The target is a spore coat U domain-containing protein from Gammaproteobacteria.

Target sequence: MKITKTYATLALTSTLFFAGQLQADQITGTMGVTAVIGDGCQVDNVSTGGGSNDFGTLDFGTLSSLTAYIDAQGGGAAGAGFQFTCTSGLPYQIGLDTGLYASGGDRRMSDGSNFIPYELYQDSARSVPWGEIGSADQLTSSGTGSQQTHVVYGRIPPTTTPPAGTYNDTVQVTVTW

Starting binder sequence: DEEEQRKLKREMLSMLNDINKKLAIMKRKNKKNKKAQKKIKKLQKIVGVFYKLAMDPGLPPEKKKILKKIIEALKKLI

Predicted structure:
């Protein structure tokens, strides 16, 4: 409320008097105040640059061998997970595409010539795959009116260790409601 | 009217989210049953189509009401 400002400034002019007994010394009336809260989701921790949202990174770190499972987590700013605020009770979905270098629907990172397979999951136990929007593996949830966080859990399965280099991929994130 | 359309979309997406989660659980519980896996995958593809239709702003109101009833029926069957 408050207003010490726009409303009250006009009160200053009202001012000044108490001119006594004239019945026409005041005018009163009403002003309606309204707001509408609609359905929607707000993404809270993305960078906007180049005309699209940047949903952060998932970084498996520096590795010398891929002979065992390598786990990481990320998404959103500082790897804290995607953070959304959606209208209370509003169903929503989040999909992750298969990236730039998928083979047969399986995600891979690349250094330009070589590939590392990797998997993305909805849960820390890595039992629920995170797939594309509209698919069976999309994340589904309902808004609470407050911030919700969805961490991306990543895994590199055991595989032949490729040549040294930097391996990258880009995954498109889609939210629908 | 727009409020009615908004409510229909919310109701359909809420049910589709429930169905999607239940089908994923059924798929994991029936991992060794090849017939069940094929049937669940077909249902998951149908659910994908229902998501697209529910999100379609051009779907006439009459067809949205029919779609909602179809989704309700699927939810009861599984």

All structures and binding effects described here are computed estimates, and confirming them would take experiments.

Modeling suggests that, with Arg28→Phe in its first helix and Met55→Ile in its second, the binder loses affinity for the target. Arg28 only grazes target Ser127 and Val128, and Phe makes no consistent contact. Met55 rests against target Thr176 and Trp177, whereas the shorter, branched Ile reaches only Thr176. Lost reach may contribute, although the two mutations are not separated. The starting binder remains the working design.

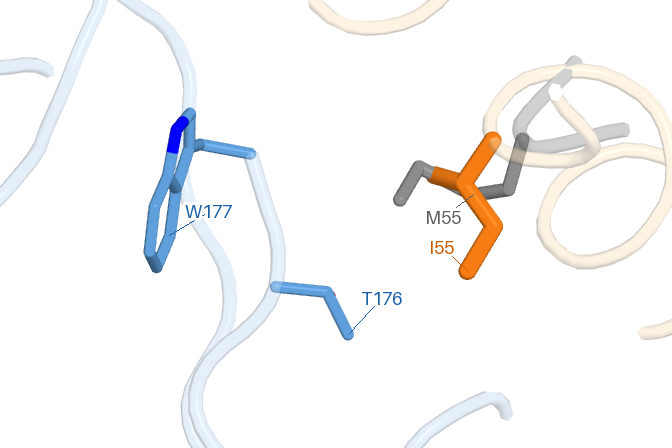
Met55→Ile beside target Thr176 and Trp177, with the old side chain in gray, the new one in orange and target residues in blue. In every panel, a dashed line is a polar contact in that particular model; the text counts only contacts that most of the models share.

With Ser14→Met and Asn20→Ile, predicted binding goes down sharply. In the working design, Ser14 touches target Pro91, and Asn20 lies against target Ala136 and hydrogen-bonds to its backbone. Both replacements are larger and nonpolar, but the variant cannot be placed reliably on the target, so its contacts offer no explanation. Neither mutation is kept.

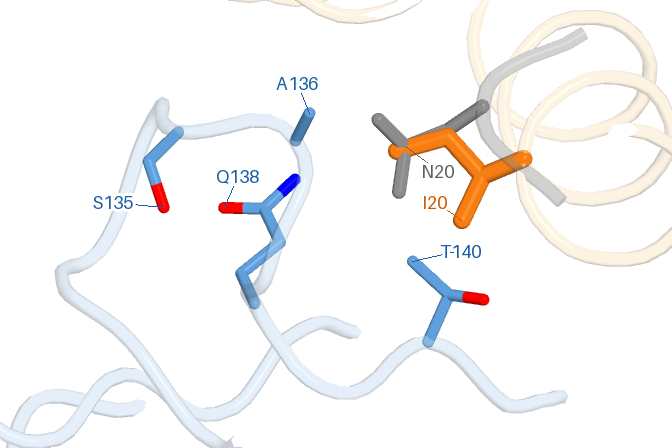
Asn20→Ile with target Ser135, Ala136, Gln138 and Thr140.

According to the structural model, Asn20→Val with Gln44→Glu increases binding. Val20 gives up the hydrogen bond to the target Ala136 backbone but packs against target Ala136, Gln138 and Thr140. Glu44, on the second helix, now bonds to that backbone and adds contact with target Ser135. Binder Ala24 also meets target Ala136, and binder Lys27 forms a salt bridge with target Asp137, while binder Ser14 and Lys21 largely withdraw. The pair plausibly divides packing and hydrogen bonding between the helices, and both mutations enter the working design.

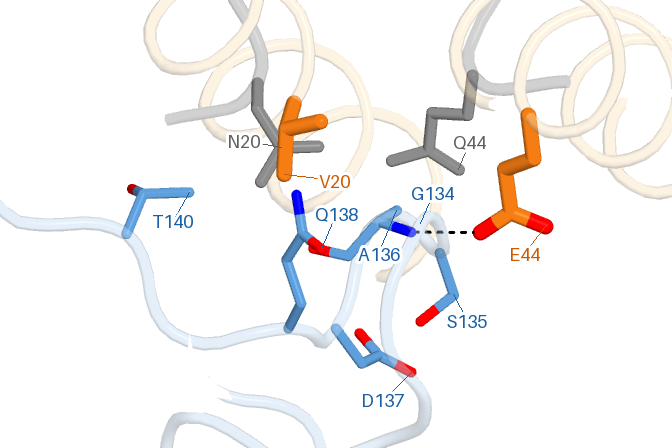
Asn20→Val and Gln44→Glu with target Gly134 through Gln138 and Thr140.

In the presence of Arg10→Lys, Lys21→His, Arg28→Phe and Tyr51→Gly, predicted binding appears greatly diminished. Arg10 normally pairs with target Asp39, bonds to the target Ser88 backbone and lies across target Leu90 and Pro91. Tyr51 contacts target Gln93 and bonds to target Gln138, which Gly, having no side chain, could not reproduce. Binder positions 21 and 28 are only marginally engaged. No dependable complex emerges to distinguish these effects, and all four mutations are dropped.

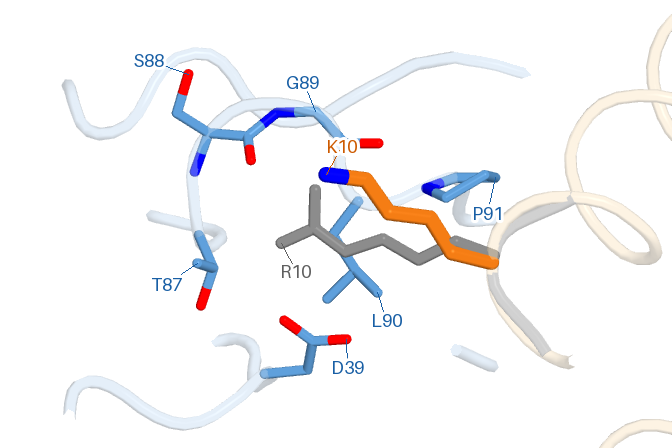
Arg10→Lys near target Asp39 and Thr87 through Pro91, with the variant laid onto the earlier design's pose.

Modeling suggests that Arg6→Lys with Arg10→Asp costs the binder affinity. Lys6 forms a salt bridge with target Asp39, which Arg6 hardly reaches, but Asp10 retains none of the contacts of Arg10. The binder shifts toward target Glu132 and Gly134, losing contacts with target Pro91, Ala136 and Thr140. A short acidic side chain probably suits neither the charge of Asp39 nor the nonpolar surface beside it. The working design is unchanged.

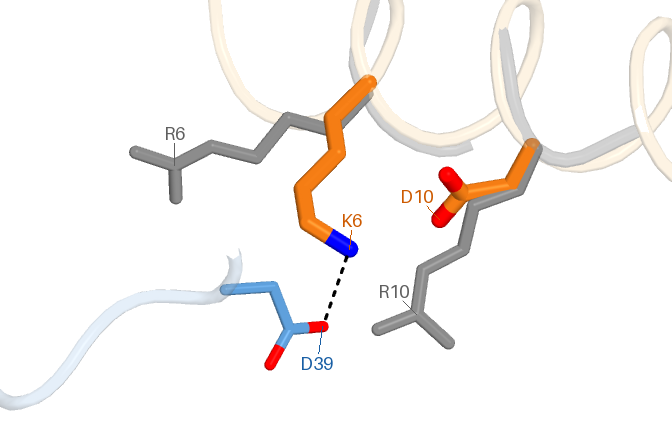
Arg10→Asp and Arg6→Lys near target Asp39, with the old binder laid onto the new pose.

When Arg6→Ser is combined with Arg10→His, predicted binding falls steeply. Ser6 hydrogen-bonds to target Asp39, and His10 packs against target Asp39, Leu90 and Pro91, but the salt bridge and the bond to the target Ser88 backbone disappear. Binder Val20 and Glu44 also lose some packing. Removing both positive charges near Asp39 may matter, although the contacts do not fully explain so large a drop. The pair is discarded.

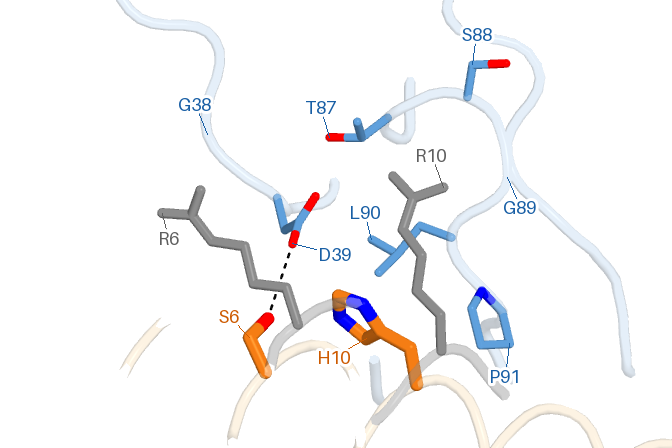
Arg10→His and Arg6→Ser with target Gly38, Asp39 and Thr87 through Pro91.

According to the model, Arg6→Lys, Arg10→Glu, Leu13→Glu and Asn17→Pro together strongly decrease binding. No credible pose is found. Glu10 would bring negative charge toward target Asp39, and Glu13 would replace a nonpolar contact with target Pro91 and Trp177. Pro17 would remove a hydrogen bond to target Gln93 and could distort the first helix. Any of these could contribute, and the set is not retained.

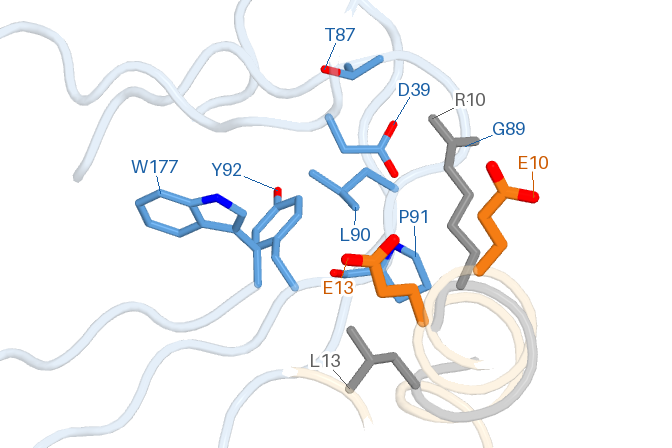
Arg10→Glu and Leu13→Glu near target Asp39, Pro91 and Trp177, with the variant laid onto the earlier design's pose.

With Lys27→Asp alone, predicted binding appears diminished. Lys27, on the first helix, lies against target Asp137 and forms a salt bridge with it. Asp27 instead places a negative charge close to that carboxylate, so attraction most likely turns into repulsion. Lys27 stays in the working design.

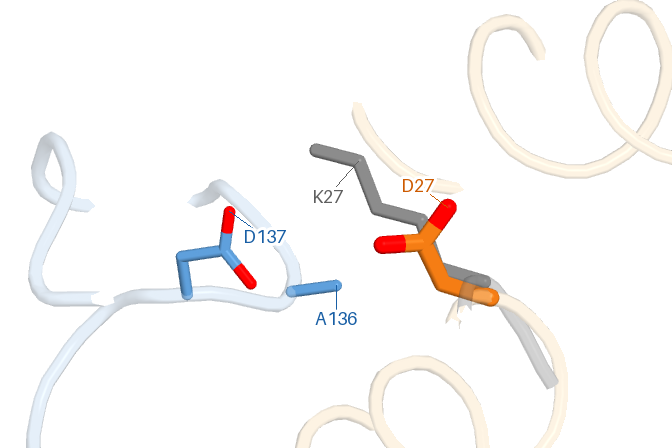
Lys27→Asp with target Ala136 and Asp137.

Modeling suggests that, upon Asn17→Gln and Ala24→Met, the binder loses much of its affinity. Asn17 bonds to target Gln93 and touches target Thr140, while Ala24 sits against target Ala136. Both replacements are longer and might crowd these close contacts, but without a trustworthy pose this remains conjecture. Neither is carried forward.

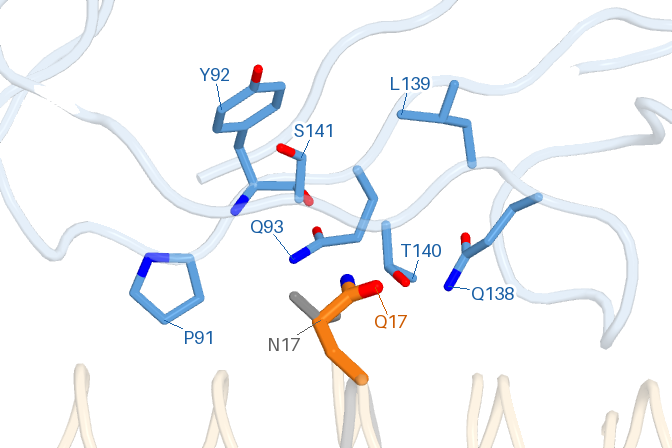
Asn17→Gln near target Pro91 through Gln93 and Gln138 through Ser141, with the variant laid onto the earlier design's pose.

With Asn17→Leu, Lys27→Tyr, Tyr51→Ser and Met55→Leu, predicted binding drops substantially. Leu17 cannot supply the side-chain hydrogen bond to target Gln93, and Tyr27 lacks the charge that pairs with target Asp137. Ser51 offers less surface to target Gln93, and Leu55 alters the side chain facing target Thr176. The variant's position on the target is uncertain, so no individual cause can be assigned, and the working design stands.

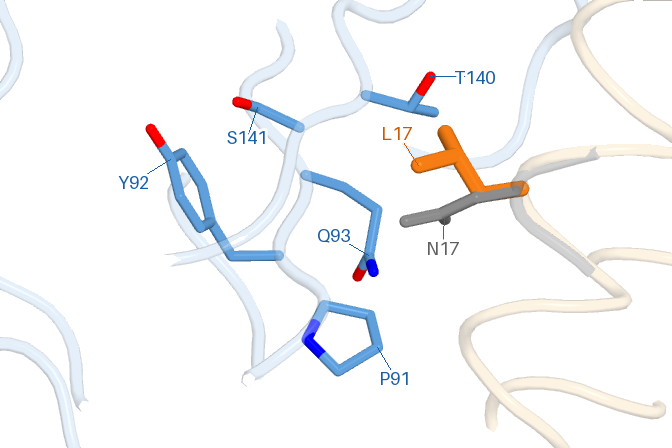
Asn17→Leu near target Pro91 through Gln93, Thr140 and Ser141, with the variant laid onto the earlier design's pose.

According to the structural model, Leu13→Val with Ser14→Leu decreases binding. Leu13 spans target Pro91 and Trp177, whereas the shorter Val reaches only Pro91. Leu14 packs on Pro91 more fully than Ser does. New contacts appear with target Ile133 and Gly134, but binder Arg10 loses its backbone hydrogen bond, and binder Val20 and Ala24 lose packing. The altered fit around Pro91 may propagate along the helix. Both mutations are set aside.

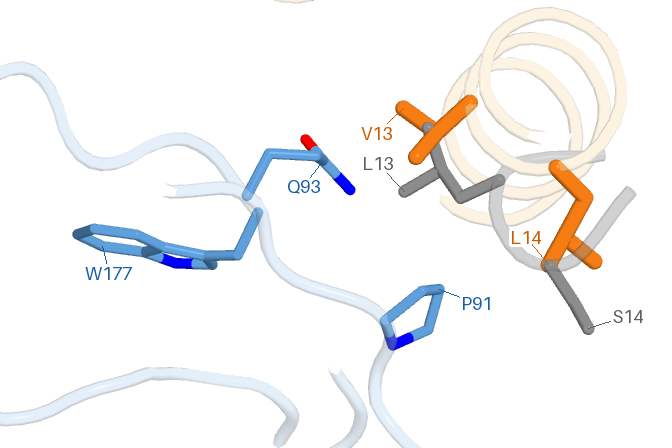
Leu13→Val and Ser14→Leu with target Pro91, Gln93 and Trp177.

In the presence of Met55→Arg, predicted binding appears enhanced. Met55 in the working design touches only target Thr176, while Arg55 also reaches Trp177, the target's C-terminal residue. Its greater length probably helps, consistent with the poorer reach of Ile here, and its positive charge may suit the chain end. Arg55 joins the working design.

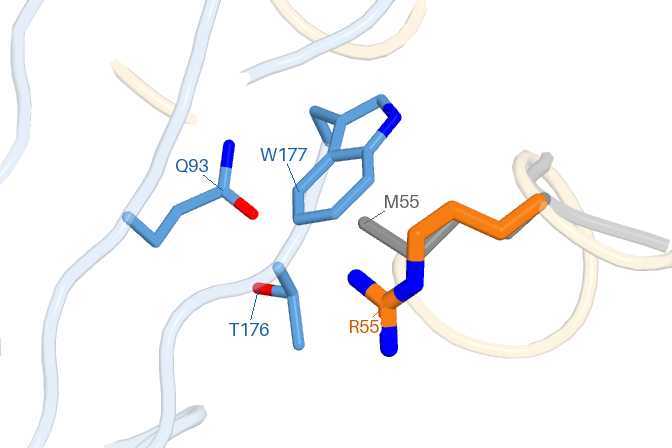
Met55→Arg with target Gln93, Thr176 and Trp177.

Modeling suggests that, upon Arg10→Lys alone, the binder loses affinity. Lys10 preserves the salt bridge with target Asp39 and the packing on target Leu90 and Pro91, but loses contact with target Gly89 and the bond to the target Ser88 backbone. Charge alone thus seems insufficient, and the broad, flat end of Arg may cover this loop better. Arg10 is retained.

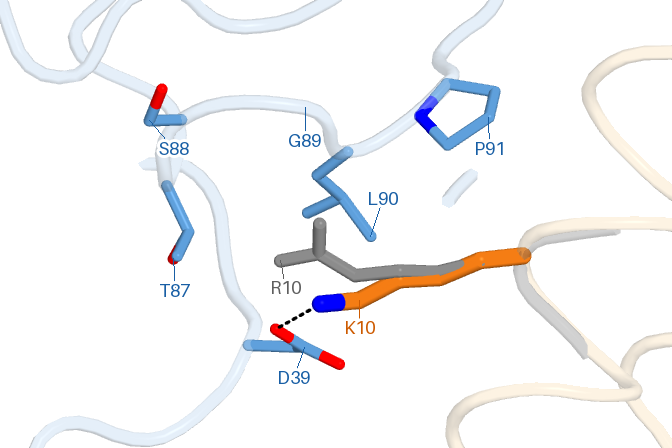
Arg10→Lys with target Asp39 and Thr87 through Pro91.

With Arg10→Tyr, Ala24→Gly, Ile40→Val and Tyr51→Phe, predicted binding goes up. Tyr10 hydrogen-bonds to target Asp39 and covers target Gly89, Leu90 and Pro91, though it lacks the Ser88 bond. Binder Lys9 leaves the target Trp177 backbone and takes up a salt bridge with Asp39. Gly24 and Val40 only brush target Ala136, and Phe51 keeps its packing on target Gln93 without the bond to target Gln138. Binder Arg28 now meets target Pro129 and pairs with target Asp137, perhaps because Gly24 allows a closer approach. No mutation can be credited individually, and all four enter the working design.

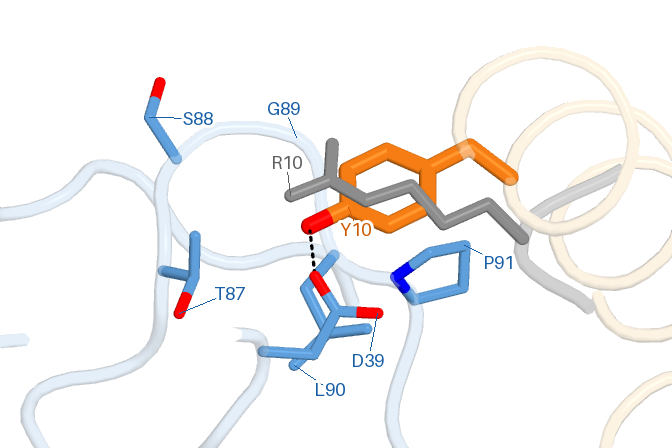
Arg10→Tyr with target Asp39 and Thr87 through Pro91.

According to the model, Tyr10→Asp decreases binding by a large margin. Asp10 keeps only the packing on target Pro91 and sets its charge next to target Asp39, whose salt bridge with binder Lys9 is lost. Contacts gained by binder Arg6 and Asn17 do not appear to compensate. Repulsion and reduced coverage of the loop are the likely causes, and Tyr10 stays.

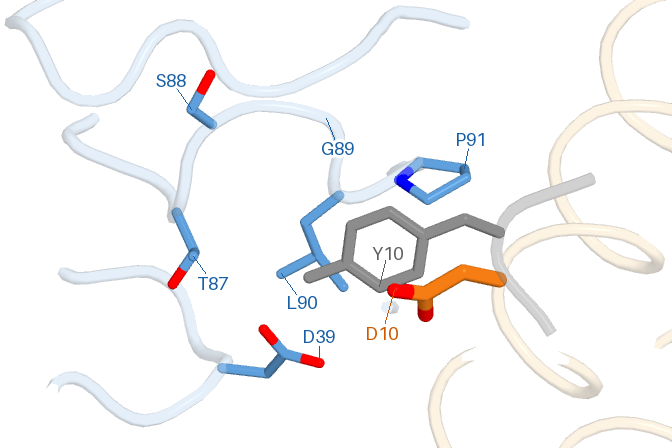
Tyr10→Asp with target Asp39 and Thr87 through Pro91.

In the presence of Val40→Ile and Phe51→Gln, predicted binding appears essentially unaffected. Either residue at binder position 40 only skims target Ala136. Gln51 trades the packing of Phe on target Gln93 for slight contact with Gln93 and Gln138, suggesting that the ring is not essential. The working design keeps Val40 and Phe51.

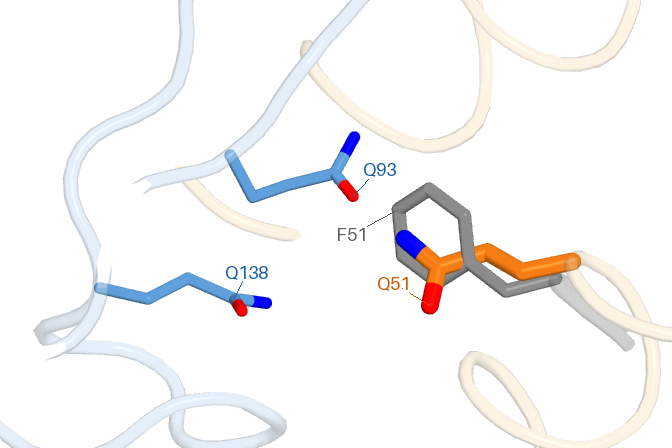
Phe51→Gln with target Gln93 and Gln138.

Modeling suggests that, with Tyr10→His, Val20→Lys, Arg28→Pro and Val40→Ile, the binder loses much of its affinity. No reliable pose results. His10 is shorter than Tyr, and Lys20 would put a long, charged side chain where Val fits against target Ala136, Gln138 and Thr140. Pro28 would remove a salt bridge with target Asp137 and could disturb the helix. Ile40 is the least likely cause, given its earlier tolerance. None is kept.

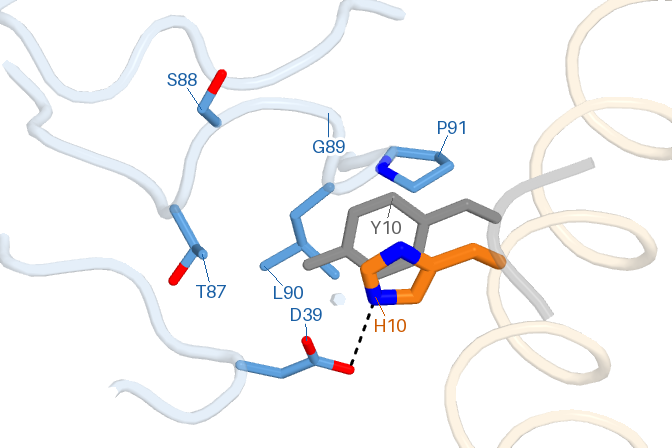
Tyr10→His with target Asp39 and Thr87 through Pro91.

The best design overall carries Arg10→Tyr, Asn20→Val, Ala24→Gly, Ile40→Val, Gln44→Glu, Tyr51→Phe and Met55→Arg. It is predicted to bind far better than the starting binder, with a confidently modeled interface.

Final binder sequence: DEEEQRKLKYEMLSMLNDIVKKLGIMKRKNKKNKKAQKKVKKLEKIVGVFFKLARDPGLPPEKKKILKKIIEALKKLI

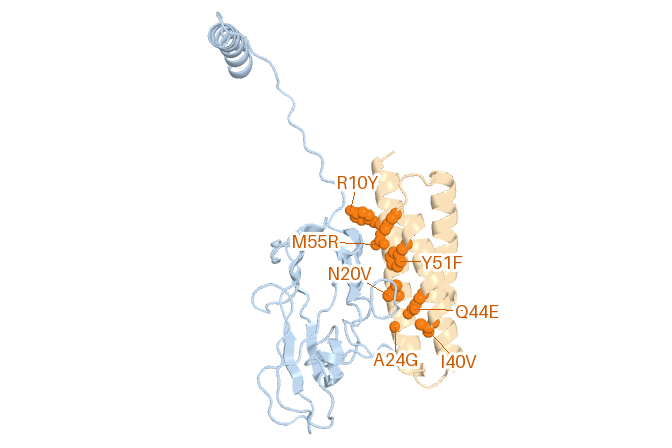
The final complex, with the target in pale blue, the binder in pale orange and side chains that differ from the start as orange spheres.

The predictions favor a binder whose first helix brings positive charge to two target aspartates, with Arg6 and Lys9 at Asp39, and Lys27 and Arg28 at Asp137. Binder position 10 does best with a long, flat side chain that both engages target Asp39 and covers target Gly89 through Pro91, as Tyr and Arg do. Between these ends, the favored residues are nonpolar Leu13 on target Pro91, short polar Asn17 bonding to target Gln93 and the Ser141 backbone, compact Val20 against target Ala136, Gln138 and Thr140, and a small residue at binder position 24. These central preferences rest on combined mutations and are less certain.

On the second helix, the models favor Glu44 bonding to the target Ala136 backbone and a long Arg55, which in the final complex packs on target Thr176 and Trp177 and bonds to target Gln93 and the Trp177 backbone. Binder positions 40 and 51 tolerate some variation. The predictions most clearly disfavor acidic residues at binder positions 10 and 27. More tentatively, they argue against His at position 10, larger side chains at positions 17, 20 and 24, and Pro within the first helix.